A minibinder against a possible GNAT family acetyltransferase from Micrococcales

This site on a possible GNAT family acetyltransferase posed a problem of mixed chemistry. Small nonpolar patches lay among charged side chains and exposed backbone, so a binder had to cover the greasy parts without stranding polar groups away from water.

The target sequence was: MRTDPPGPIRTLHDTELRELAGELVALQRRAYRVEAELIGDDRIPQLSETAAELIGADLVWKTVHDDPQVVAALAYSIEEGVLEIDRLVVDPAWHRRGLARALLASLPAMPTTVSTGRDNAPARALYASLRFTHIGDREVAPGLWVSDYARGRSGTRLHCSPST

The starting minibinder, 67 residues long, was: MEVPEYVEVDDEEEARRIARRMLEERGLPDLREMRVELVEVDGERFYRLEVRSPYGSLYFWFRVRER

Backbone model:
Amino acid sequence: MRTDPPGPIRTLHDTELRELAGELVALQRRAYRVEAELIGDDRIPQLSETAAELIGADLVWKTVHDDPQVVAALAYSIEEGVLEIDRLVVDPAWHRRGLARALLASLPAMPTTVSTGRDNAPARALYASLRFTHIGDREVAPGLWVSDYARGRSGTRLHCSPST
Amino acid sequence: MEVPEYVEVDDEEEARRIARRMLEERGLPDLREMRVELVEVDGERFYRLEVRSPYGSLYFWFRVRER
């Protein structure tokens, strides 16, 4: 059982991202392998993403280290005032230590979206506990369903009815 | 330092075709939502192609062949 807390959350500069890209790829593969088992489906792009592709994604990365190793990471982008969480991964050996919650709590206060596999009950419970609202489910590939979540005041409940 | 070698393409449709093949090779033929942006970096033009997925996006870069 690991007894020491990990180090503080860091936001990676470009140089650090390039240095850590291979380790982040490996972390993603370890974490997403667990998710693939939870949802019964391994059509998860990050299982085959290369370090070059990860760098080219132009995401903002926040990481947690058990020095020198990265043990958790969150990556996001901001588009039109909405923070889109692209990735949230925790090393399986570090589960149930609150690292995902800590990374989510470190995000700027603004409208935020995230998606996860519909059958990923732990992730869905995490987002609900952080006051994300379940927006709905989408079938993104045959038999592959995702649940969409949002938090904050993106605020758009569109009535698509014609009006005057 | 070596710059990654980019796949060269003539247009956006070729970039999309190559991206689909790359996804098929990875067992991901059903991920079809793609956004494509033409960007310029240091005088060179690229298609930056985002393959959207609920687990994060993949990003492919294709250099626009000059002719």
């Amino acid at each position: 059982m690991r007894t020491d807390p990990p180090g503080p959350i860091r936001t990676l500069h470009d140089t650090e991202l390039r240095e850590l890209a291979g380790e982040l790829v490996a972390l993603q593969r370890r974490a997403y392998r667990v998710e693939a088992e939870l949802i019964g489906d391994d059509r998860i792009p990050q299982l085959s993403e290369t370090a070059a592709e990860l760098i080219g994604a132009d995401l903002v990365w926040k990481t947690v280290h058990d020095d020198p190793q990265v043990v958790a990471a969150l990556a996001y982008s901001i588009e039109e005032g909405v923070l889109e969480i692209d990735r949230l991964v925790v090393d399986p050996a570090w589960h149930r230590r609150g690292l995902a919650r800590a990374l989510l709590a470190s995000l700027p206060a603004m409208p935020t979206t995230v998606s996860t596999g519909r059958d990923n009950a732990p992730a869905r419970a995490l987002y609900a506990s952080l006051r994300f609202t379940h927006i709905g489910d989408r079938e993104v590939a045959p038999g592959l369903w995702v649940s969409d979540y949002a938090r904050g005041r993106s605020g758009t409940r569109l009535h698509c009815s014609p009006s005057t | 330092m070596e710059v990654p070698e980019y796949v060269e393409v003539d247009d956006e449709e070729e970039a999309r075709r190559i991206a689909r093949r790359m996804l098929e090779e990875r067992g991901l033929p059903d991920l079809r939502e793609m956004r494509v942006e033409l960007v310029e970096v240091d005088g060179e033009r690229f298609y930056r192609l985002e393959v959207r997925s609920p687990y994060g996006s993949l990003y492919f870069w294709f250099r626009v062949r000059e002719r």

All structures and effects on binding were computed rather than measured. At the outset, the binder's first helix and the loop after it lay against target R43, P45, S48 and E53. A second loop reached toward target Y32 and L144, and the fourth strand ran past target D86, E49 and A57. Every change was made in the binder, on the best design so far.

The first step was R35K, and all told, the variant was predicted to bind about as well as the start. Neither side chain made a lasting target contact from this second-strand position, which probably explained the indifference. R35 stayed.

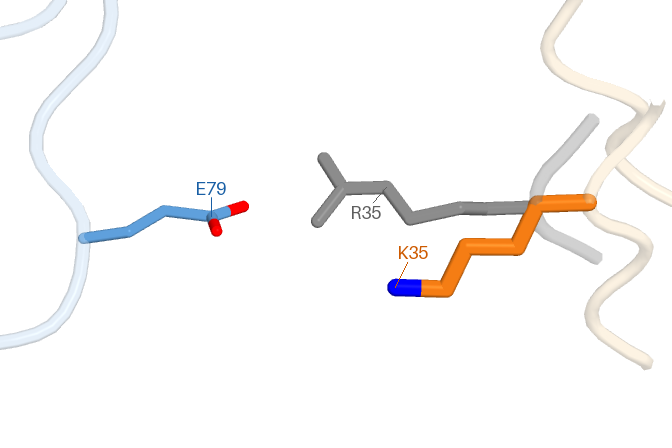
Binder R35K is shown with target E79, with the old side chain gray, the new one orange and the target residue blue. These views use one predicted model apiece and draw its polar contacts as dashes; the discussion ignores those that don't recur across predictions.

With L28F and R48A swapped in, the design ended up a far weaker predicted binder. Loop residue L28 had rested on target R43 and P45, while R48, on the third strand, had hydrogen-bonded to the backbone of target A57. The variant could not be placed reliably, and either the bulkier ring or the lost donor could have been responsible.

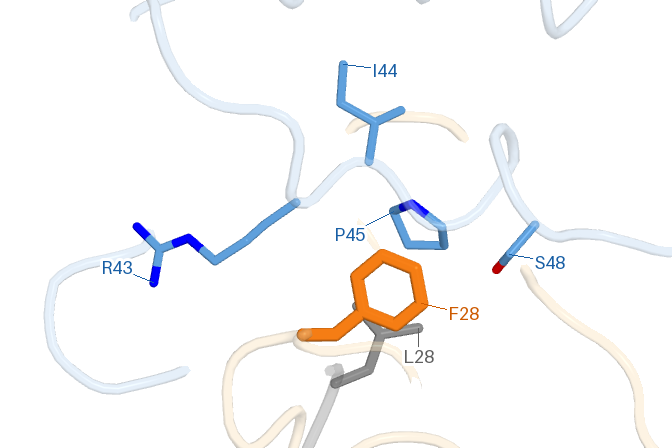
Binder L28F is shown with target R43, I44, P45 and S48.

The G56Y variant's predicted affinity decreased. This loop glycine had grazed target P45, Q46, D86 and R87, and with tyrosine the binding mode became uncertain. There may have been little room for a side chain, or the turn may have needed glycine's backbone freedom.

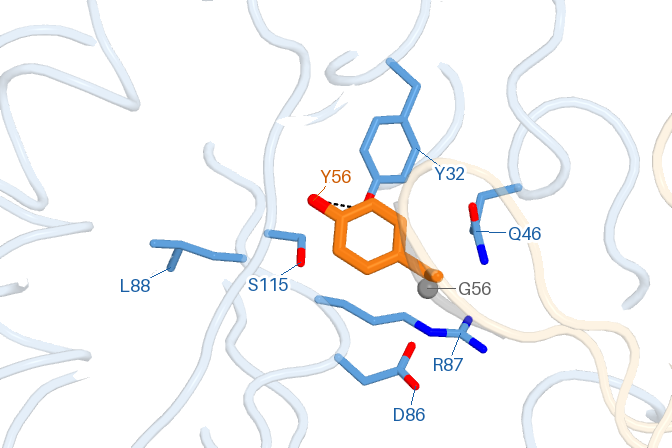
Binder G56Y is shown with target Y32, Q46, D86 and R87.

The computed affinity conferred by R26Y trailed that of the best design so far by a wide margin. From the first helix, R26 had leaned on target S48 and formed a salt bridge with target E53. Tyrosine could not supply that charge, a plausible reason why no convincing complex emerged.

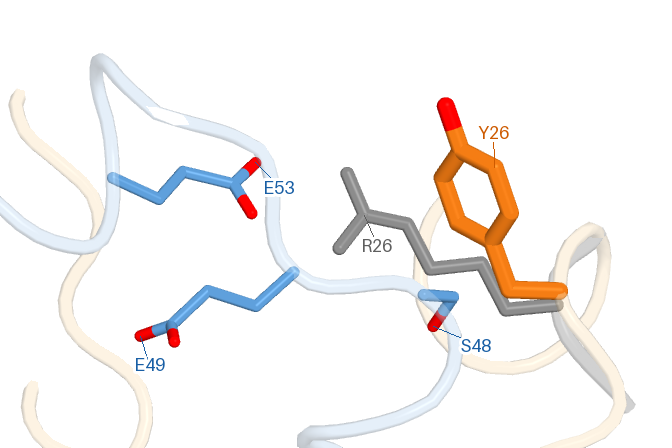
Binder R26Y is overlaid on the earlier pose, with target S48, E49 and E53.

R52E in the binder was expected to make a much poorer binder. R52, on the third strand, had only brushed target E84, and the variant had no dependable placement. Putting one carboxylate near another may have turned a loose attraction into repulsion.

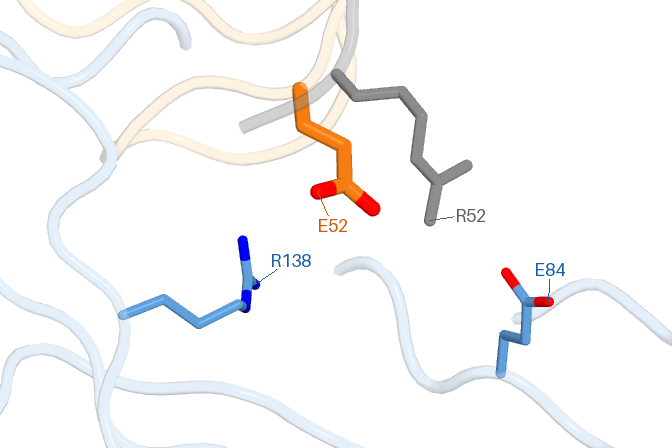
Binder R52E is overlaid on the earlier pose, with target E84 and R138.

All told, the variant with R26K and R48D was predicted to bind far more weakly. The arginines had engaged target S48, E53 and the A57 backbone, whereas their replacements' contacts were uncertain. Lysine kept the charge with less reach, and aspartate could not donate a hydrogen bond, so either might have hurt. The start remained the best design so far.

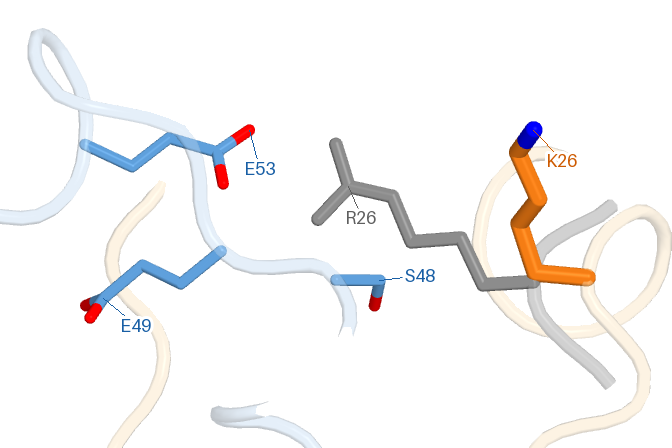
Binder R26K is overlaid on the earlier pose, with target S48, E49 and E53.

Swapping in R32L and Y59W gave a stronger predicted binder. Loop position 32 had no persistent contact before or after, and on the fourth strand W59 lay against target A57 as tyrosine had. Elsewhere, binder L28 gained target I44, binder L31 moved from target P45 to A141, and binder R48 added a hydrogen bond to the target G56 backbone. Binder D30 lost its salt bridge to target R43 and its contact with target P142. The benefit may have come from this resettling, though neither change could be credited alone. Both were carried forward.

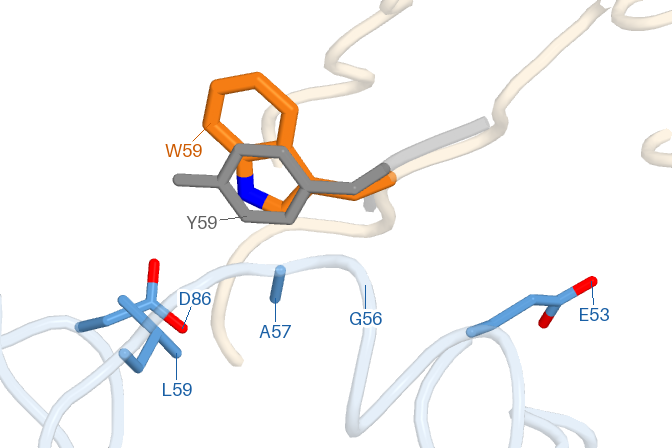
Binder Y59W is shown with target E53, G56 and A57.

With R26S and S53E, modelled affinity decreased sharply, and the complex became ill defined. Serine could not reproduce the salt bridge from binder R26 to target E53. The other change put a charge where the small loop residue S53 had touched the target's nonpolar P45, which may have added to the cost.

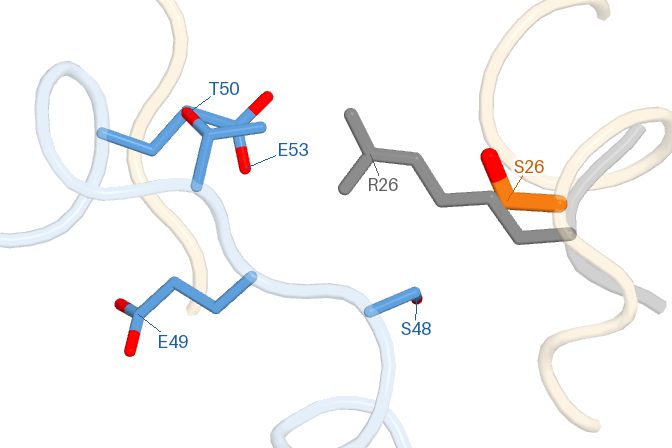
Binder R26S is overlaid on the earlier pose, with target S48, E49 and E53.

The predicted affinity conferred by L28Y and Y55W fell far short of the best design so far. Y28 kept leucine's partners and added hydrogen bonds to target S48 and the I44 backbone. In the other loop, W55 kept target Y32 and I44 and added E35, P45 and L144. However, binder R48 lost its bond to target A57, and binder F60 left target E53. The larger rings may have gained local contacts at the expense of the overall fit.

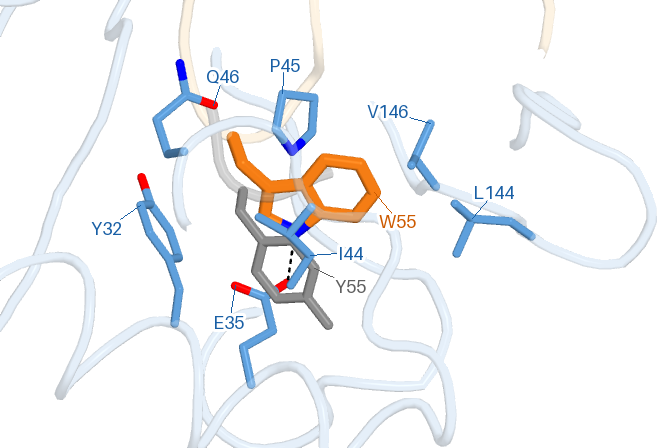
Binder Y55W is shown with target Y32, E35, I44, P45 and L144.

S57L with L58I was expected to make a far poorer binder. On the fourth strand, S57 had bonded through its backbone to target Q46, D86 and R87 and through its hydroxyl to D86, while L58 had covered target P45 and E49. The variant's position was unresolved, perhaps because of the missing hydroxyl or the altered side-chain shapes.

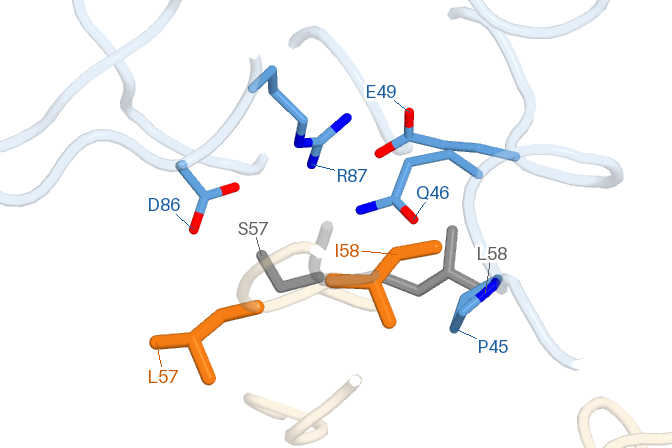
Binder S57L and L58I are shown with target P45, Q46, E49, D86 and R87.

Overall, the variant with P29E and W59F was predicted to bind much like the best design so far. Loop position 29 lost its contact with target R43, while F59 still met target A57. Binder D30 regained its salt bridge to target R43 and binder L32 formed a backbone hydrogen bond with target V140, but contacts with target I44, A141 and G56 were lost. These shifts may have cancelled, and neither change was kept.

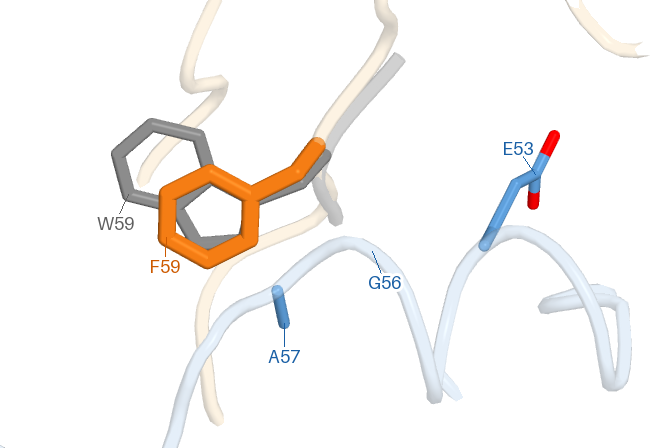
Binder W59F is shown with target E53, G56 and A57.

With S53V swapped in, the design ended up a much weaker predicted binder. Valine touched target P45 as serine had, and the surrounding loop gained contacts with target V140 and G117. Contacts with target I44, A141 and G56 disappeared, but the previous step had tolerated those same losses, so the contacts did not explain the drop.

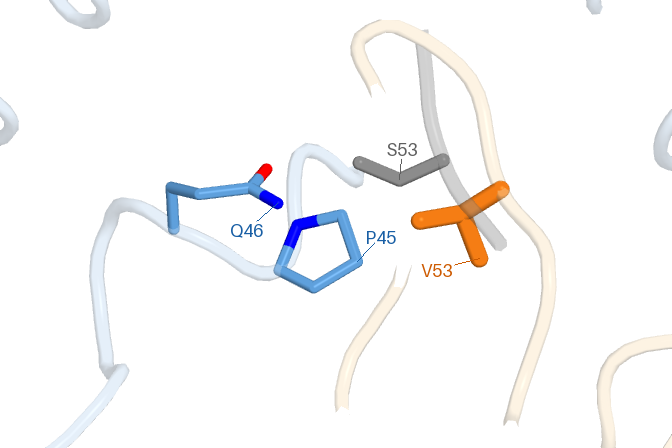
Binder S53V is shown with target P45 and Q46.

The computed affinity of the variant with L28V and P54Q decreased greatly. L28 had spanned target R43, I44 and P45, and loop residue P54 had sat against target L144. No trustworthy arrangement was found afterward. Valine may have been too short, or glutamine too polar and flexible to replace proline.

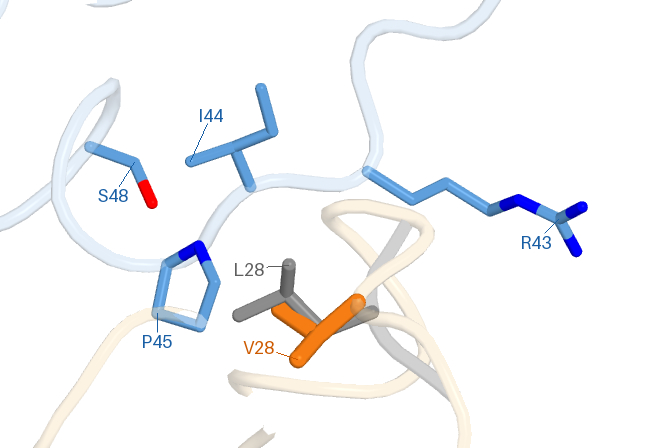
Binder L28V is overlaid on the earlier pose, with target R43, I44 and P45.

The affinity predicted for G56A with L58V lagged far behind that of the best design so far. G56 had skimmed target Q46 and D86, and L58 had lain on target P45 and E49, but the variant's contacts could not be assigned. Even a methyl group may have crowded the turn, although shortening L58 was an equally possible cause.

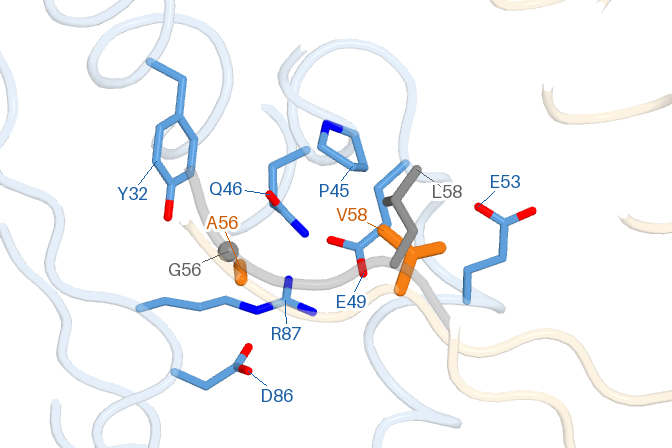
Binder L58V and G56A are shown with target P45, Q46, E49 and D86.

L31Y was expected to make a better binder than the best design so far. Leucine had rested on target A141, whereas tyrosine lightly touched target R43, P45, V140, A141 and L144. Binder P4 also gained a contact with target G56. The ring may have loosely filled the space between two target loops, though such faint contacts gave only a partial explanation. Y31 was carried forward.

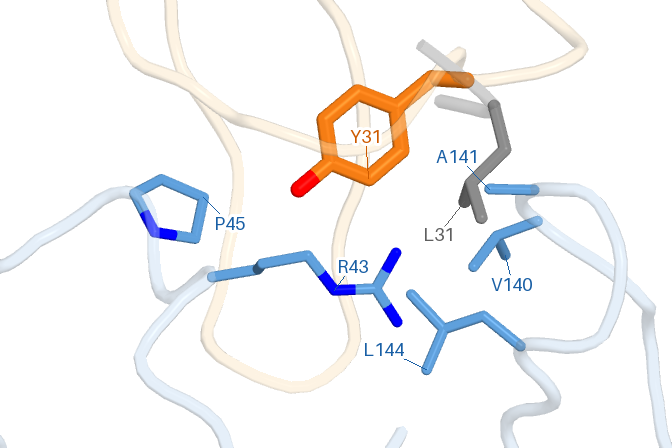
Binder L31Y is shown with target R43, P45, V140, A141 and L144.

All told, the variant with E5W and D30E was predicted to bind more strongly. Near the binder's N terminus, E5 had touched target A52, and W5 covered both A52 and E53. Position 30 remained only lightly engaged around target A141 and P142. Binder P4 gained target I55, while binder R52 came close to the like charge of target R138. A broad, neutral ring plausibly suited the acidic target helix better than glutamate, but the changes were not tested separately. Both were kept.

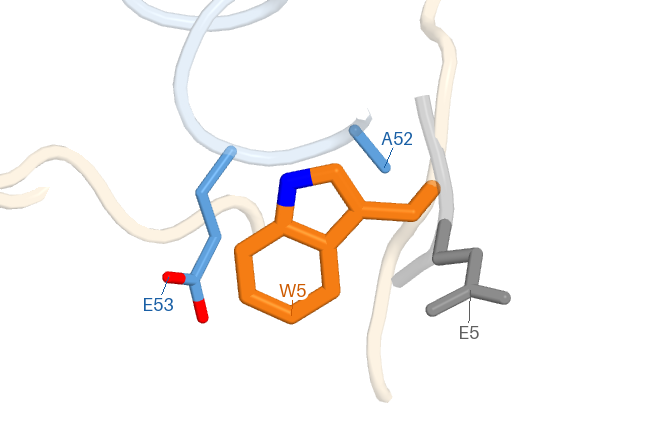
Binder E5W is shown with target A52 and E53.

Swapping in R26I and L28I left a far weaker predicted binder with no well-defined position on the target. Isoleucine could not replace the salt bridge from binder R26 to target E53, and its branching at position 28 may have fitted target R43, I44 and P45 less well than leucine.

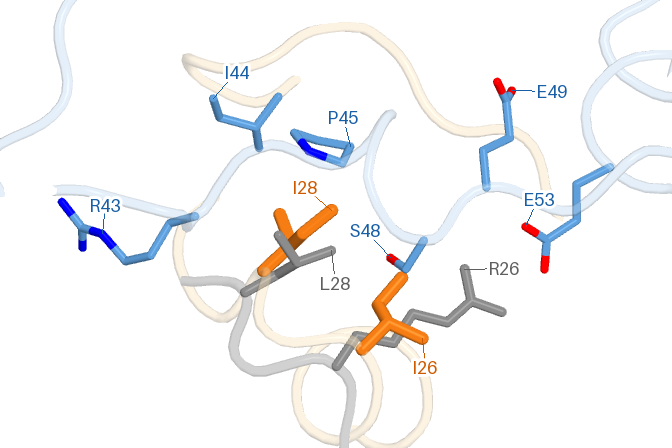
Binder R26I and L28I are overlaid on the earlier pose, with target R43, P45, S48 and E53.

With S57F and F60L, predicted affinity decreased steeply. F57 kept backbone bonds to target D86 and R87, but traded the hydroxyl bond for a ring against target E84 and D86. Along the same strand, L60 met target E53 more closely than phenylalanine had. Despite gains by binder Y31 and Y55, binder W5 lost target A52 and E53, and binder L32 lost target E139. Covering carboxylates with a nonpolar ring may have been costly, and neither change was kept.

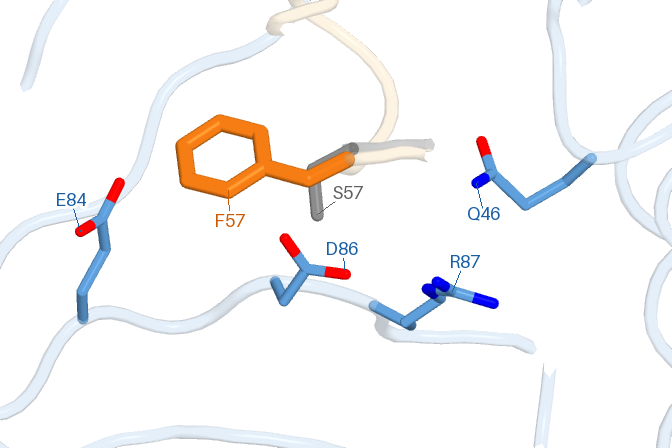
Binder S57F is shown with target Q46, E84, D86 and R87.

The best design overall carried E5W, D30E, L31Y, R32L and Y59W. It was predicted to bind far better than the start, with a confidently modelled interface.

Its sequence was: MEVPWYVEVDDEEEARRIARRMLEERGLPEYLEMRVELVEVDGERFYRLEVRSPYGSLWFWFRVRER

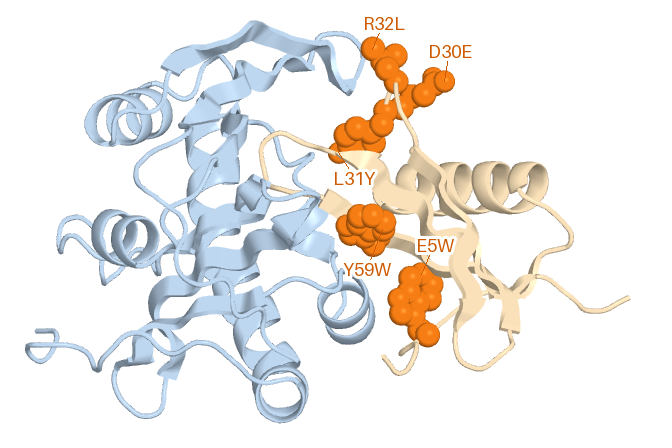
The final complex is shown with the target pale blue, the binder pale orange and the side chains that differ from the start as orange spheres.

The predictions favored a binder that met the target's acids with polar partners: R26 for target E53, R52 for target E84, and the S57 hydroxyl for target D86. Binder R48 and W61 supplied hydrogen bonds to the target backbone around G56 and A57. Nonpolar coverage came from binder L28 and L58 around target P45, binder P54 on target L144, and binder Y55 on target Y32 and I44. Around this core, the favored design had aromatic side chains at binder positions 5, 31 and 59, and L32 along target E139 to P142. Only the gain from Y31 was isolated.

The predictions argued against tyrosine at binder position 26, a reversed charge at 52, and larger side chains at S53 or G56, each on the evidence of a single change. Replacing binder L28, R48, P54, Y55, S57, L58 or F60 also fared badly, though always alongside another change. On balance, they favored keeping the central loop compact and the contacting arginines in place while adding aromatic surface at the edges.